# Shaping a minibinder against a bacterial carrier domain

The target was a bacterial carrier domain-containing protein, with this sequence: MRKLTIEHLNQIIHECMGEPNIVTEDGLDNTFPELGCDSLAILQVEARLTQDFGVPIQELMFQKMTPRLALAYVNDNAANNDYIHMGV

The starting design was a 91-residue minibinder: MTVIERLREFKKRASPSAARGTDLLIEAIENGDPTVAAARRILSAFSTPDERLRYLQDMKKIHREMKKKGPSLDLERLESLLRLVIYVIYQ

The site centred on a target helix bearing Ser39, Leu40, Leu43, Gln44, Ala47, Arg48 and Gln51. Nearby lay the target's Glu15 to Gly18 and its loop residues Gly36, Asp38 and Glu59. The binder faced this surface with its fourth and fifth helices.

All structures and outcomes here were computed predictions, and none came from an assay. Each variant was built on, and compared with, the best design up to that point, called the parent sequence. Swapped residues always belong to the binder, and the residues they contact belong to the target.

## Around the target's Leu40

The first variant was His63Tyr/Lys68Asp, both in helix 4. His63 had rested against the target's Leu40, while Lys68 had no lasting contact with the target. The pair was predicted to strengthen binding and became the parent sequence. Tyr63 kept a ring against Leu40 and Asp68 found no steady partner, so the contacts did not explain the gain.

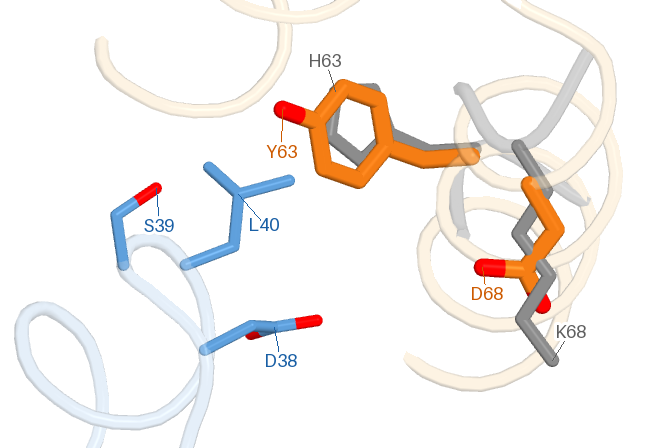
His63Tyr/Lys68Asp near the target's Asp38, Ser39 and Leu40, with old side chains in gray, new ones in orange and target residues in blue. Here and below, any dashes link polar atoms that lie close in one sampled model; a bond that most other predictions lack is treated as absent in the text.

Lys60Gln/Leu82Met/Tyr90Leu altered both helices. Lys60 had hydrogen-bonded to Gln44 and the Cys16 backbone and, like Leu82, touched Leu40. Tyr90 had hydrogen-bonded to Gln44 and lain along Ala47, Arg48 and Gln51. Predicted binding weakened sharply, and the binder could no longer be placed reliably. Glutamine lacks lysine's charge and leucine lacks tyrosine's hydroxyl, so lost polar contacts may have contributed.

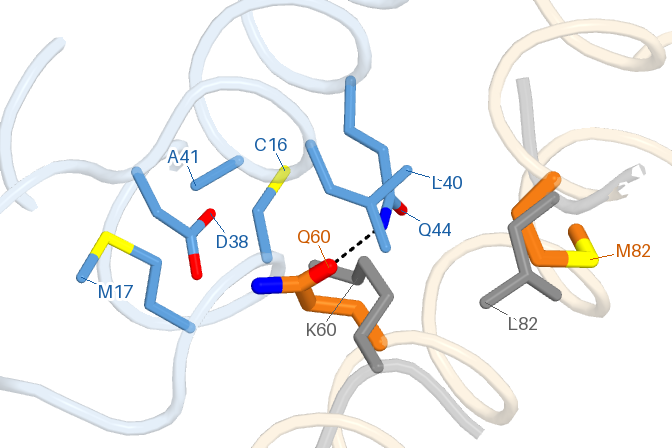
Lys60Gln and Leu82Met beside the target's Cys16, Leu40 and Gln44.

Tyr63Phe/Leu82Phe changed residues that both leaned on Leu40. This was predicted to weaken binding greatly, leaving the arrangement of the complex uncertain. A rigid ring at 82 might have crowded Leu40, or the hydroxyl at 63 might have mattered.

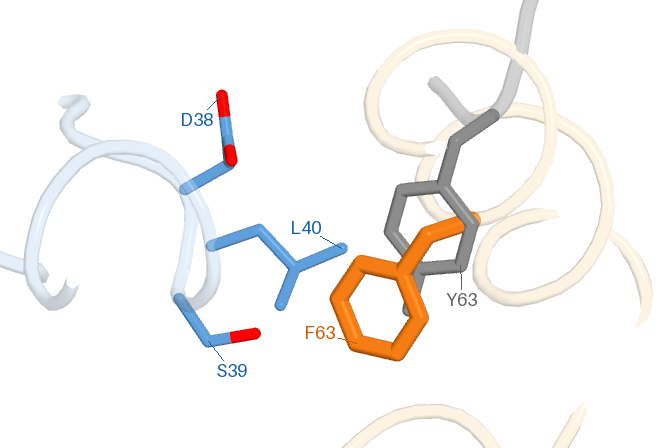
Tyr63Phe near the target's Asp38, Ser39 and Leu40.

In Leu53Tyr/Tyr63Met, the old leucine had only grazed Gln44, and the tyrosine had covered Leu40. Modelled binding was much weaker, with no dependable docking. Either extra bulk at 53 or a flexible chain replacing the ring at 63 could have been responsible.

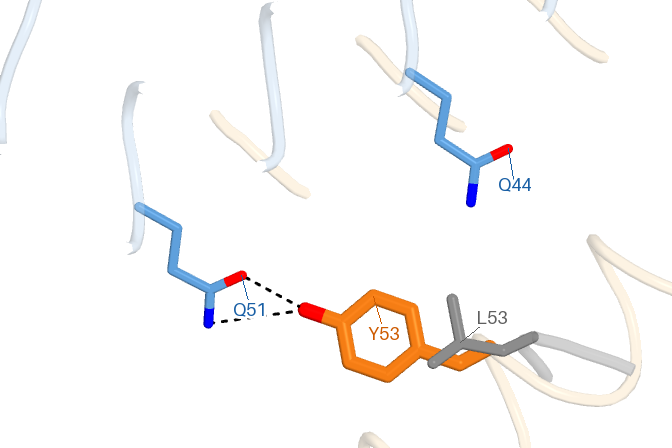
Leu53Tyr near the target's Gln44 and Gln51.

## The polar rim

Gln57Asn/Glu79Val shortened a side chain on each helix. Gln57 had brushed Glu15, Met17 and Gly18, and Glu79 had hydrogen-bonded to Ser39. The swaps were predicted to weaken binding substantially. Asn57 made only glancing contact with Glu15, Cys16 and Gln44, while Val79 settled against Leu40. The lost Ser39 bond, asparagine's shorter reach and both new residues' poorer fit to helices were all possible causes.

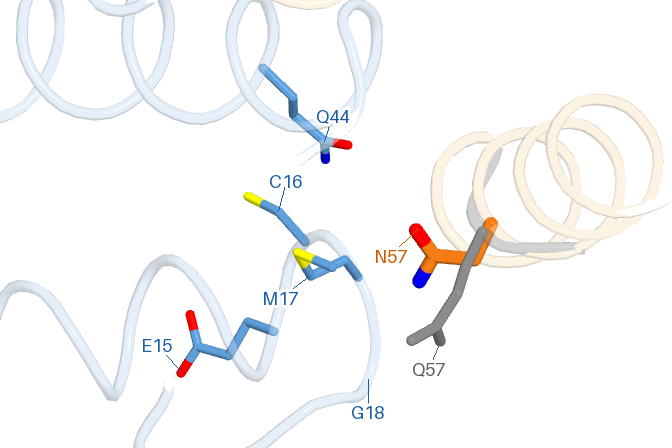
Gln57Asn beside the target's Glu15 to Gly18 and Gln44.

Tyr87Lys replaced a helix 5 residue that had no regular partner on the target. Predicted binding was essentially unchanged, and the parent sequence stayed. Lys87 did form a salt bridge with Glu59, but exposed charge pairs often gain little because both partners are already well hydrated.

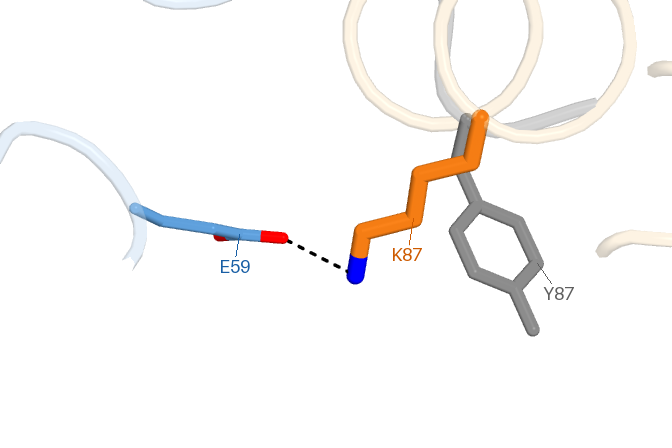
Tyr87Lys with the target's Glu59.

Arg64Glu reversed the charge of a helix 4 residue that had lain against Asp38. On its own, it was predicted to weaken binding severely, and no trustworthy complex emerged. Repulsion between the new glutamate and the target's aspartate was the likely reason.

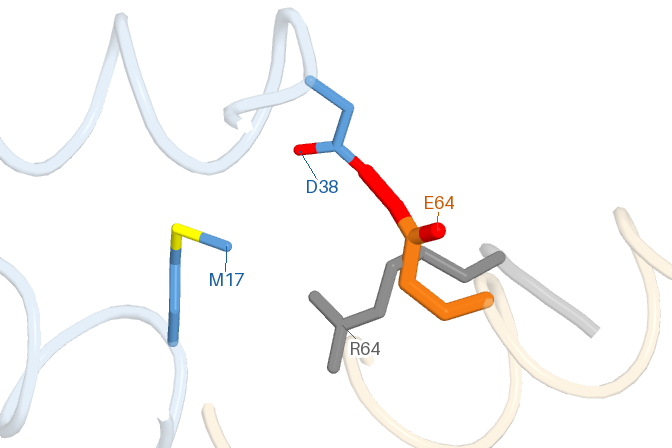
Arg64Glu near the target's Met17 and Asp38.

Arg83Phe changed a helix 5 residue that had pressed against Leu43 and formed a salt bridge with Glu59. The prediction was for far weaker binding, without a well-defined position for the binder. Arginine offers a greasy stem and a charged tip, which probably suited these mixed surroundings, whereas phenylalanine could not pair with Glu59.

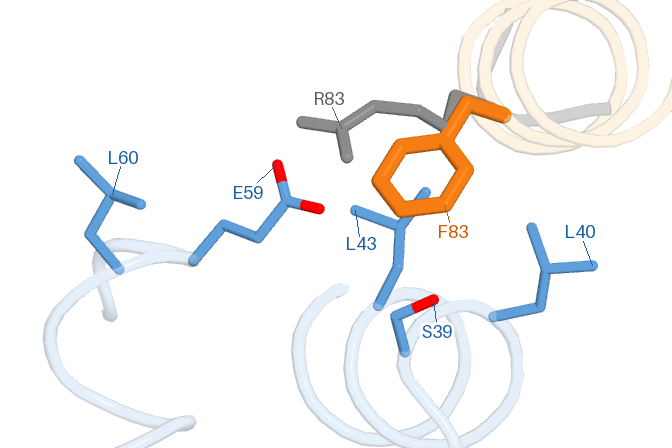
Arg83Phe near the target's Leu43 and Glu59.

## Along the target's Gln44

Ile86Leu/Tyr90Val involved positions one turn apart on helix 5. Ile86 had sat against Leu43 and Gln44, next to Tyr90's stretch from Gln44 to Gln51. Predicted binding weakened markedly, and the docking became unreliable. Valine could supply neither tyrosine's reach nor its hydrogen bond, and leucine's different branching may also have fitted less well.

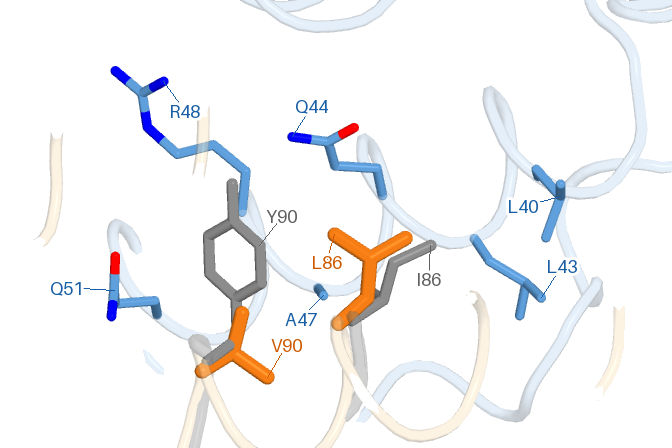
Ile86Leu/Tyr90Val laid onto the parent's pose, near the target's Leu43, Gln44 and Ala47.

Next came Gln57Asn/Leu82Ile/Ile86Tyr. Gln57 had skimmed the region around Met17, Leu82 had touched Leu40, and Ile86 had met Leu43 and Gln44. Together the swaps were predicted to weaken binding heavily, and the model gave no clear placement. Tyrosine may have been too large for the space at 86, though the other swaps could have shared the cost.

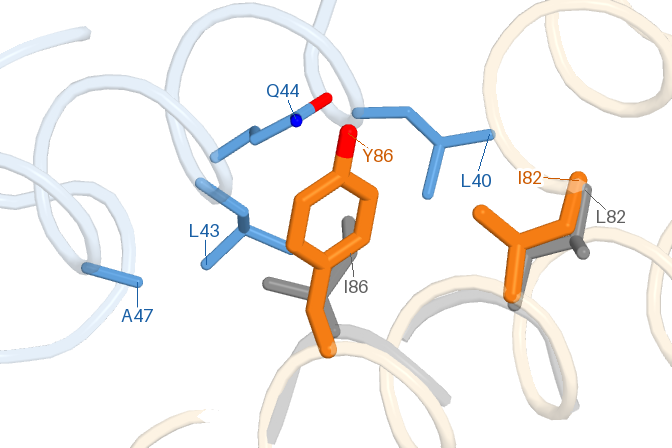
Leu82Ile and Ile86Tyr laid onto the parent's pose, near the target's Leu40, Leu43 and Gln44.

Leu56Ser/Ile89Gln/Tyr90Leu replaced Leu56 and Tyr90, both neighbours of Gln44, and Ile89, which had lightly touched Gln51. Binding was expected to be much weaker, and the complex was poorly defined. Smaller side chains at 56 and 90 plausibly left Gln44 uncovered.

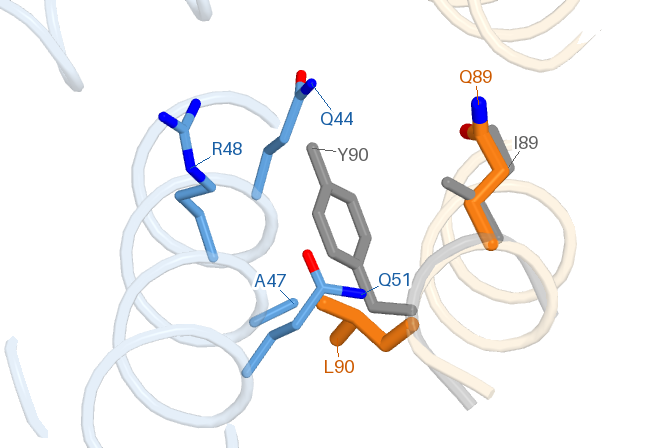
Ile89Gln and Tyr90Leu laid onto the parent's pose, near the target's Gln44, Arg48 and Gln51.

Tyr90His changed only the ring that hydrogen-bonded to Gln44 and extended over Ala47, Arg48 and Gln51. It was predicted to weaken binding by a wide margin. His90 hydrogen-bonded to Gln44 and Gln51 and still touched Ala47, but it no longer lay against Arg48 or Gln51. This suggested that hydrogen bonds could not substitute for the larger ring's broad contact.

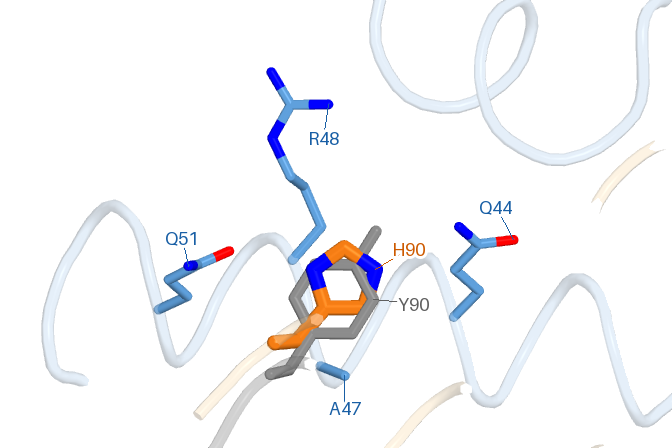
Tyr90His with the target's Gln44, Ala47, Arg48 and Gln51.

## From Asp38 and Leu40 to the Glu59 loop

Tyr63His restored the original residue at a position where tyrosine had been resting on Leu40. The swap was predicted to strengthen binding, and the variant became the parent sequence. His63 touched the same leucine, so the contacts gave no reason for the preference. The new parent differed from the start only by Lys68Asp, which pointed to that swap as the source of the earlier gain, despite its lack of steady target contacts.

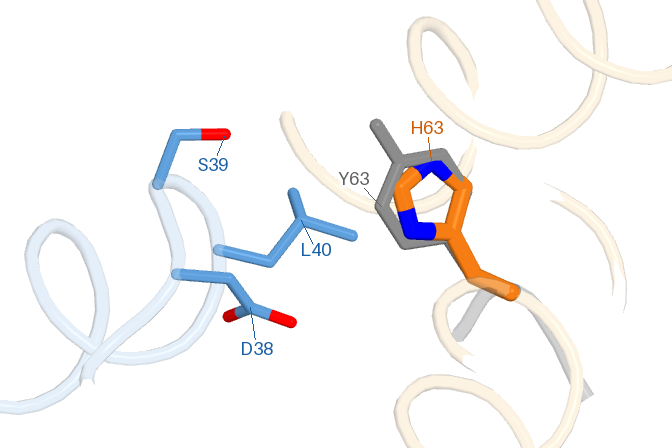
Tyr63His near the target's Asp38, Ser39 and Leu40.

Arg64Ser/Arg83Thr/Ile86Ser introduced small polar residues. In this parent, Arg64 had hydrogen-bonded to the Gly36 backbone, Arg83 had engaged Leu43 and Glu59, and Ile86 had contacted Leu43 and Gln44. Computed binding weakened drastically, with no credible docking. The short replacements probably gave up both charge attraction and hydrophobic cover.

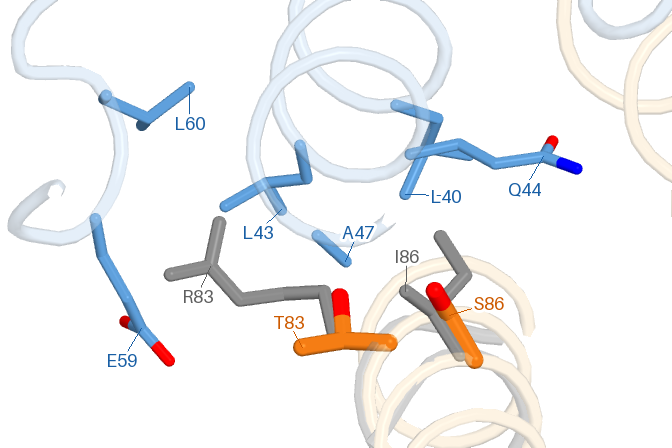
Arg83Thr and Ile86Ser laid onto the parent's pose, near the target's Leu43, Gln44 and Glu59.

Arg83Lys/Tyr90Glu changed the arginine spanning Leu43 and Glu59 and the tyrosine lying on Gln44, Ala47 and Arg48. The pair was predicted to weaken binding greatly, and the binder's position was unresolved. Lysine preserved the charge at 83, so the missing ring at 90 was the likelier cause, in keeping with Tyr90His.

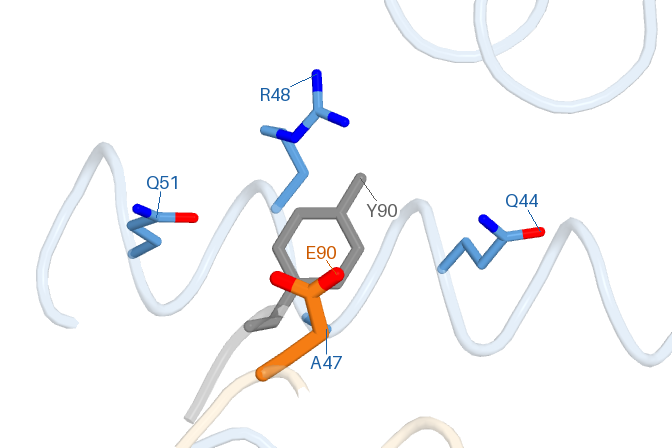
Tyr90Glu near the target's Gln44, Ala47, Arg48 and Gln51.

Glu79Asp/Leu82Phe/Tyr90Phe ran along helix 5. Glu79 had only brushed Ser39 and Leu40 in this parent, Leu82 had leaned on Leu40, and Tyr90 had hydrogen-bonded to Gln44. Predicted binding again weakened steeply, without a settled complex. Phenylalanine at 90 could not make that hydrogen bond, but crowding at 82 or the shorter acid at 79 might also have mattered.

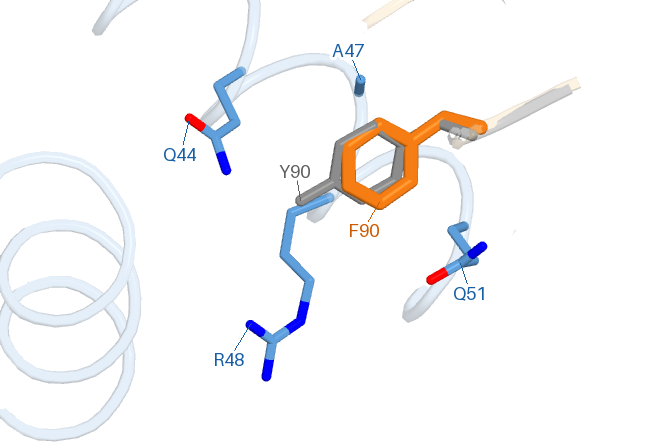
Tyr90Phe laid onto the parent's pose, near the target's Gln44, Ala47 and Arg48.

Glu79Phe/Arg83Lys/Tyr87Lys followed one face of the same helix. Glu79 had been at the fringe of Ser39 and Leu40, Arg83 had met Leu43 and Glu59, and Tyr87 had lacked a steady partner. This combination was predicted to strengthen binding and became the parent sequence. Phe79 spread over Ser39, Leu40 and Leu43, Lys83 kept the contact with Leu43, and both lysines formed salt bridges with Glu59. Burying more of the target's leucines was a plausible benefit, especially as Tyr87Lys alone had been neutral, but no variant isolated Glu79Phe.

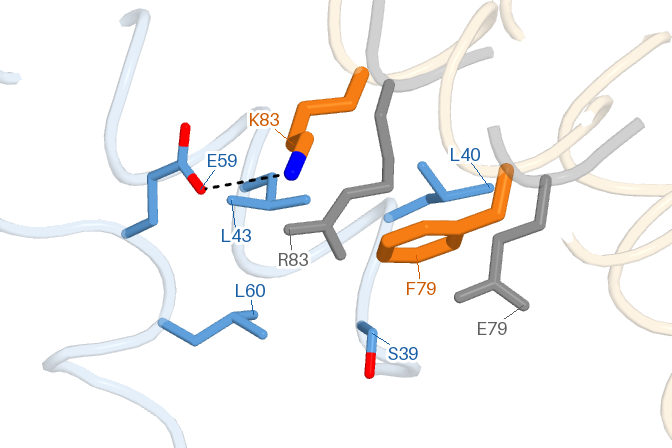
Glu79Phe and Arg83Lys beside the target's Ser39, Leu40, Leu43 and Glu59.

Phe79Tyr/Leu82Phe/Ile86Phe enlarged the residues that together covered Ser39, Leu40, Leu43 and Gln44. The swaps were predicted to weaken binding considerably. Tyr79 reached the target's Leu60 and hydrogen-bonded to Glu59, and Phe86 added a contact with Leu40, which Phe82 hardly reached. Elsewhere, the binder's Leu56 lost Gln44, Lys83 lost Leu43, and Arg64 lost its salt bridge with Asp38. The added bulk seemed to have shifted the binder off its established contacts.

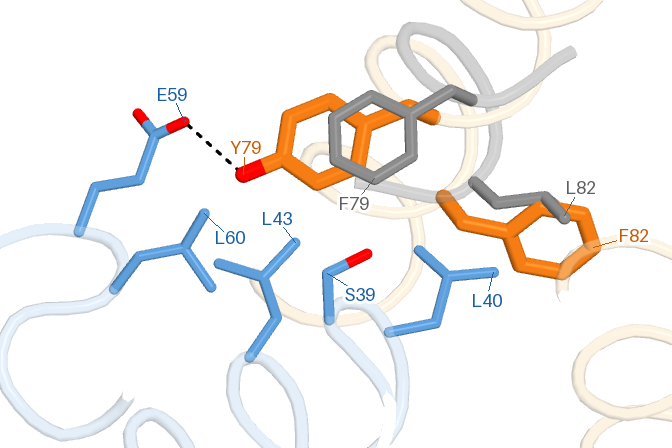
Phe79Tyr and Leu82Phe near the target's Leu40, Leu43, Glu59 and Leu60.

## The whole interface

The best design overall was Lys68Asp/Glu79Phe/Arg83Lys/Tyr87Lys relative to the start. It was predicted to bind far more strongly than the starting design, with a confidently modelled interface.

Its sequence was: MTVIERLREFKKRASPSAARGTDLLIEAIENGDPTVAAARRILSAFSTPDERLRYLQDMKKIHREMKDKGPSLDLERLFSLLKLVIKVIYQ

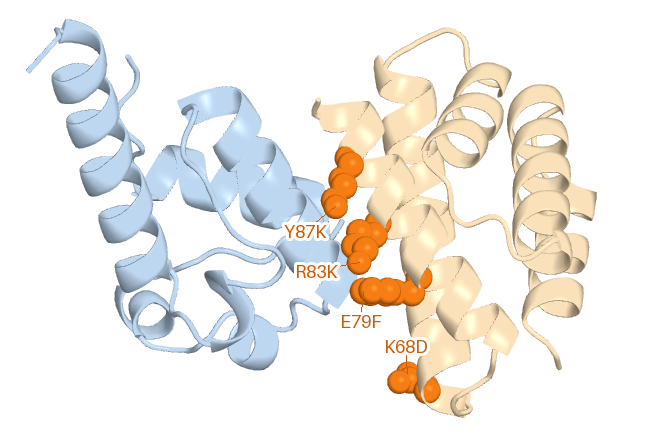
The final complex, with the target in pale blue, the binder in pale orange and side chains that differ from the start as orange spheres.

The predictions favored a close-fitting cover over the target's Leu40 and Leu43, supplied by the binder's Phe79, Leu82 and Ile86, with histidine preferred to tyrosine at 63. Around the target's Gln44, they favored keeping Leu56, Lys60 and especially Tyr90, whose ring and hydroxyl combined broad contact with a hydrogen bond. Lys60 and Gln57 also bonded to the target's backbone at Cys16 and Met17, respectively.

At the rim, the predictions favored positive side chains facing the target's acids: Arg64 by Asp38, and arginine or lysine at 83 by Glu59. Lys87 was compatible, and Asp68 helped for reasons the contacts did not reveal.

The clearest things to avoid, each supported by a single swap, were an acid at 64, phenylalanine at 83 and the smaller histidine ring at 90. Aromatic residues at 82 or 86 also accompanied much weaker predicted binding, although they were only tried alongside other swaps.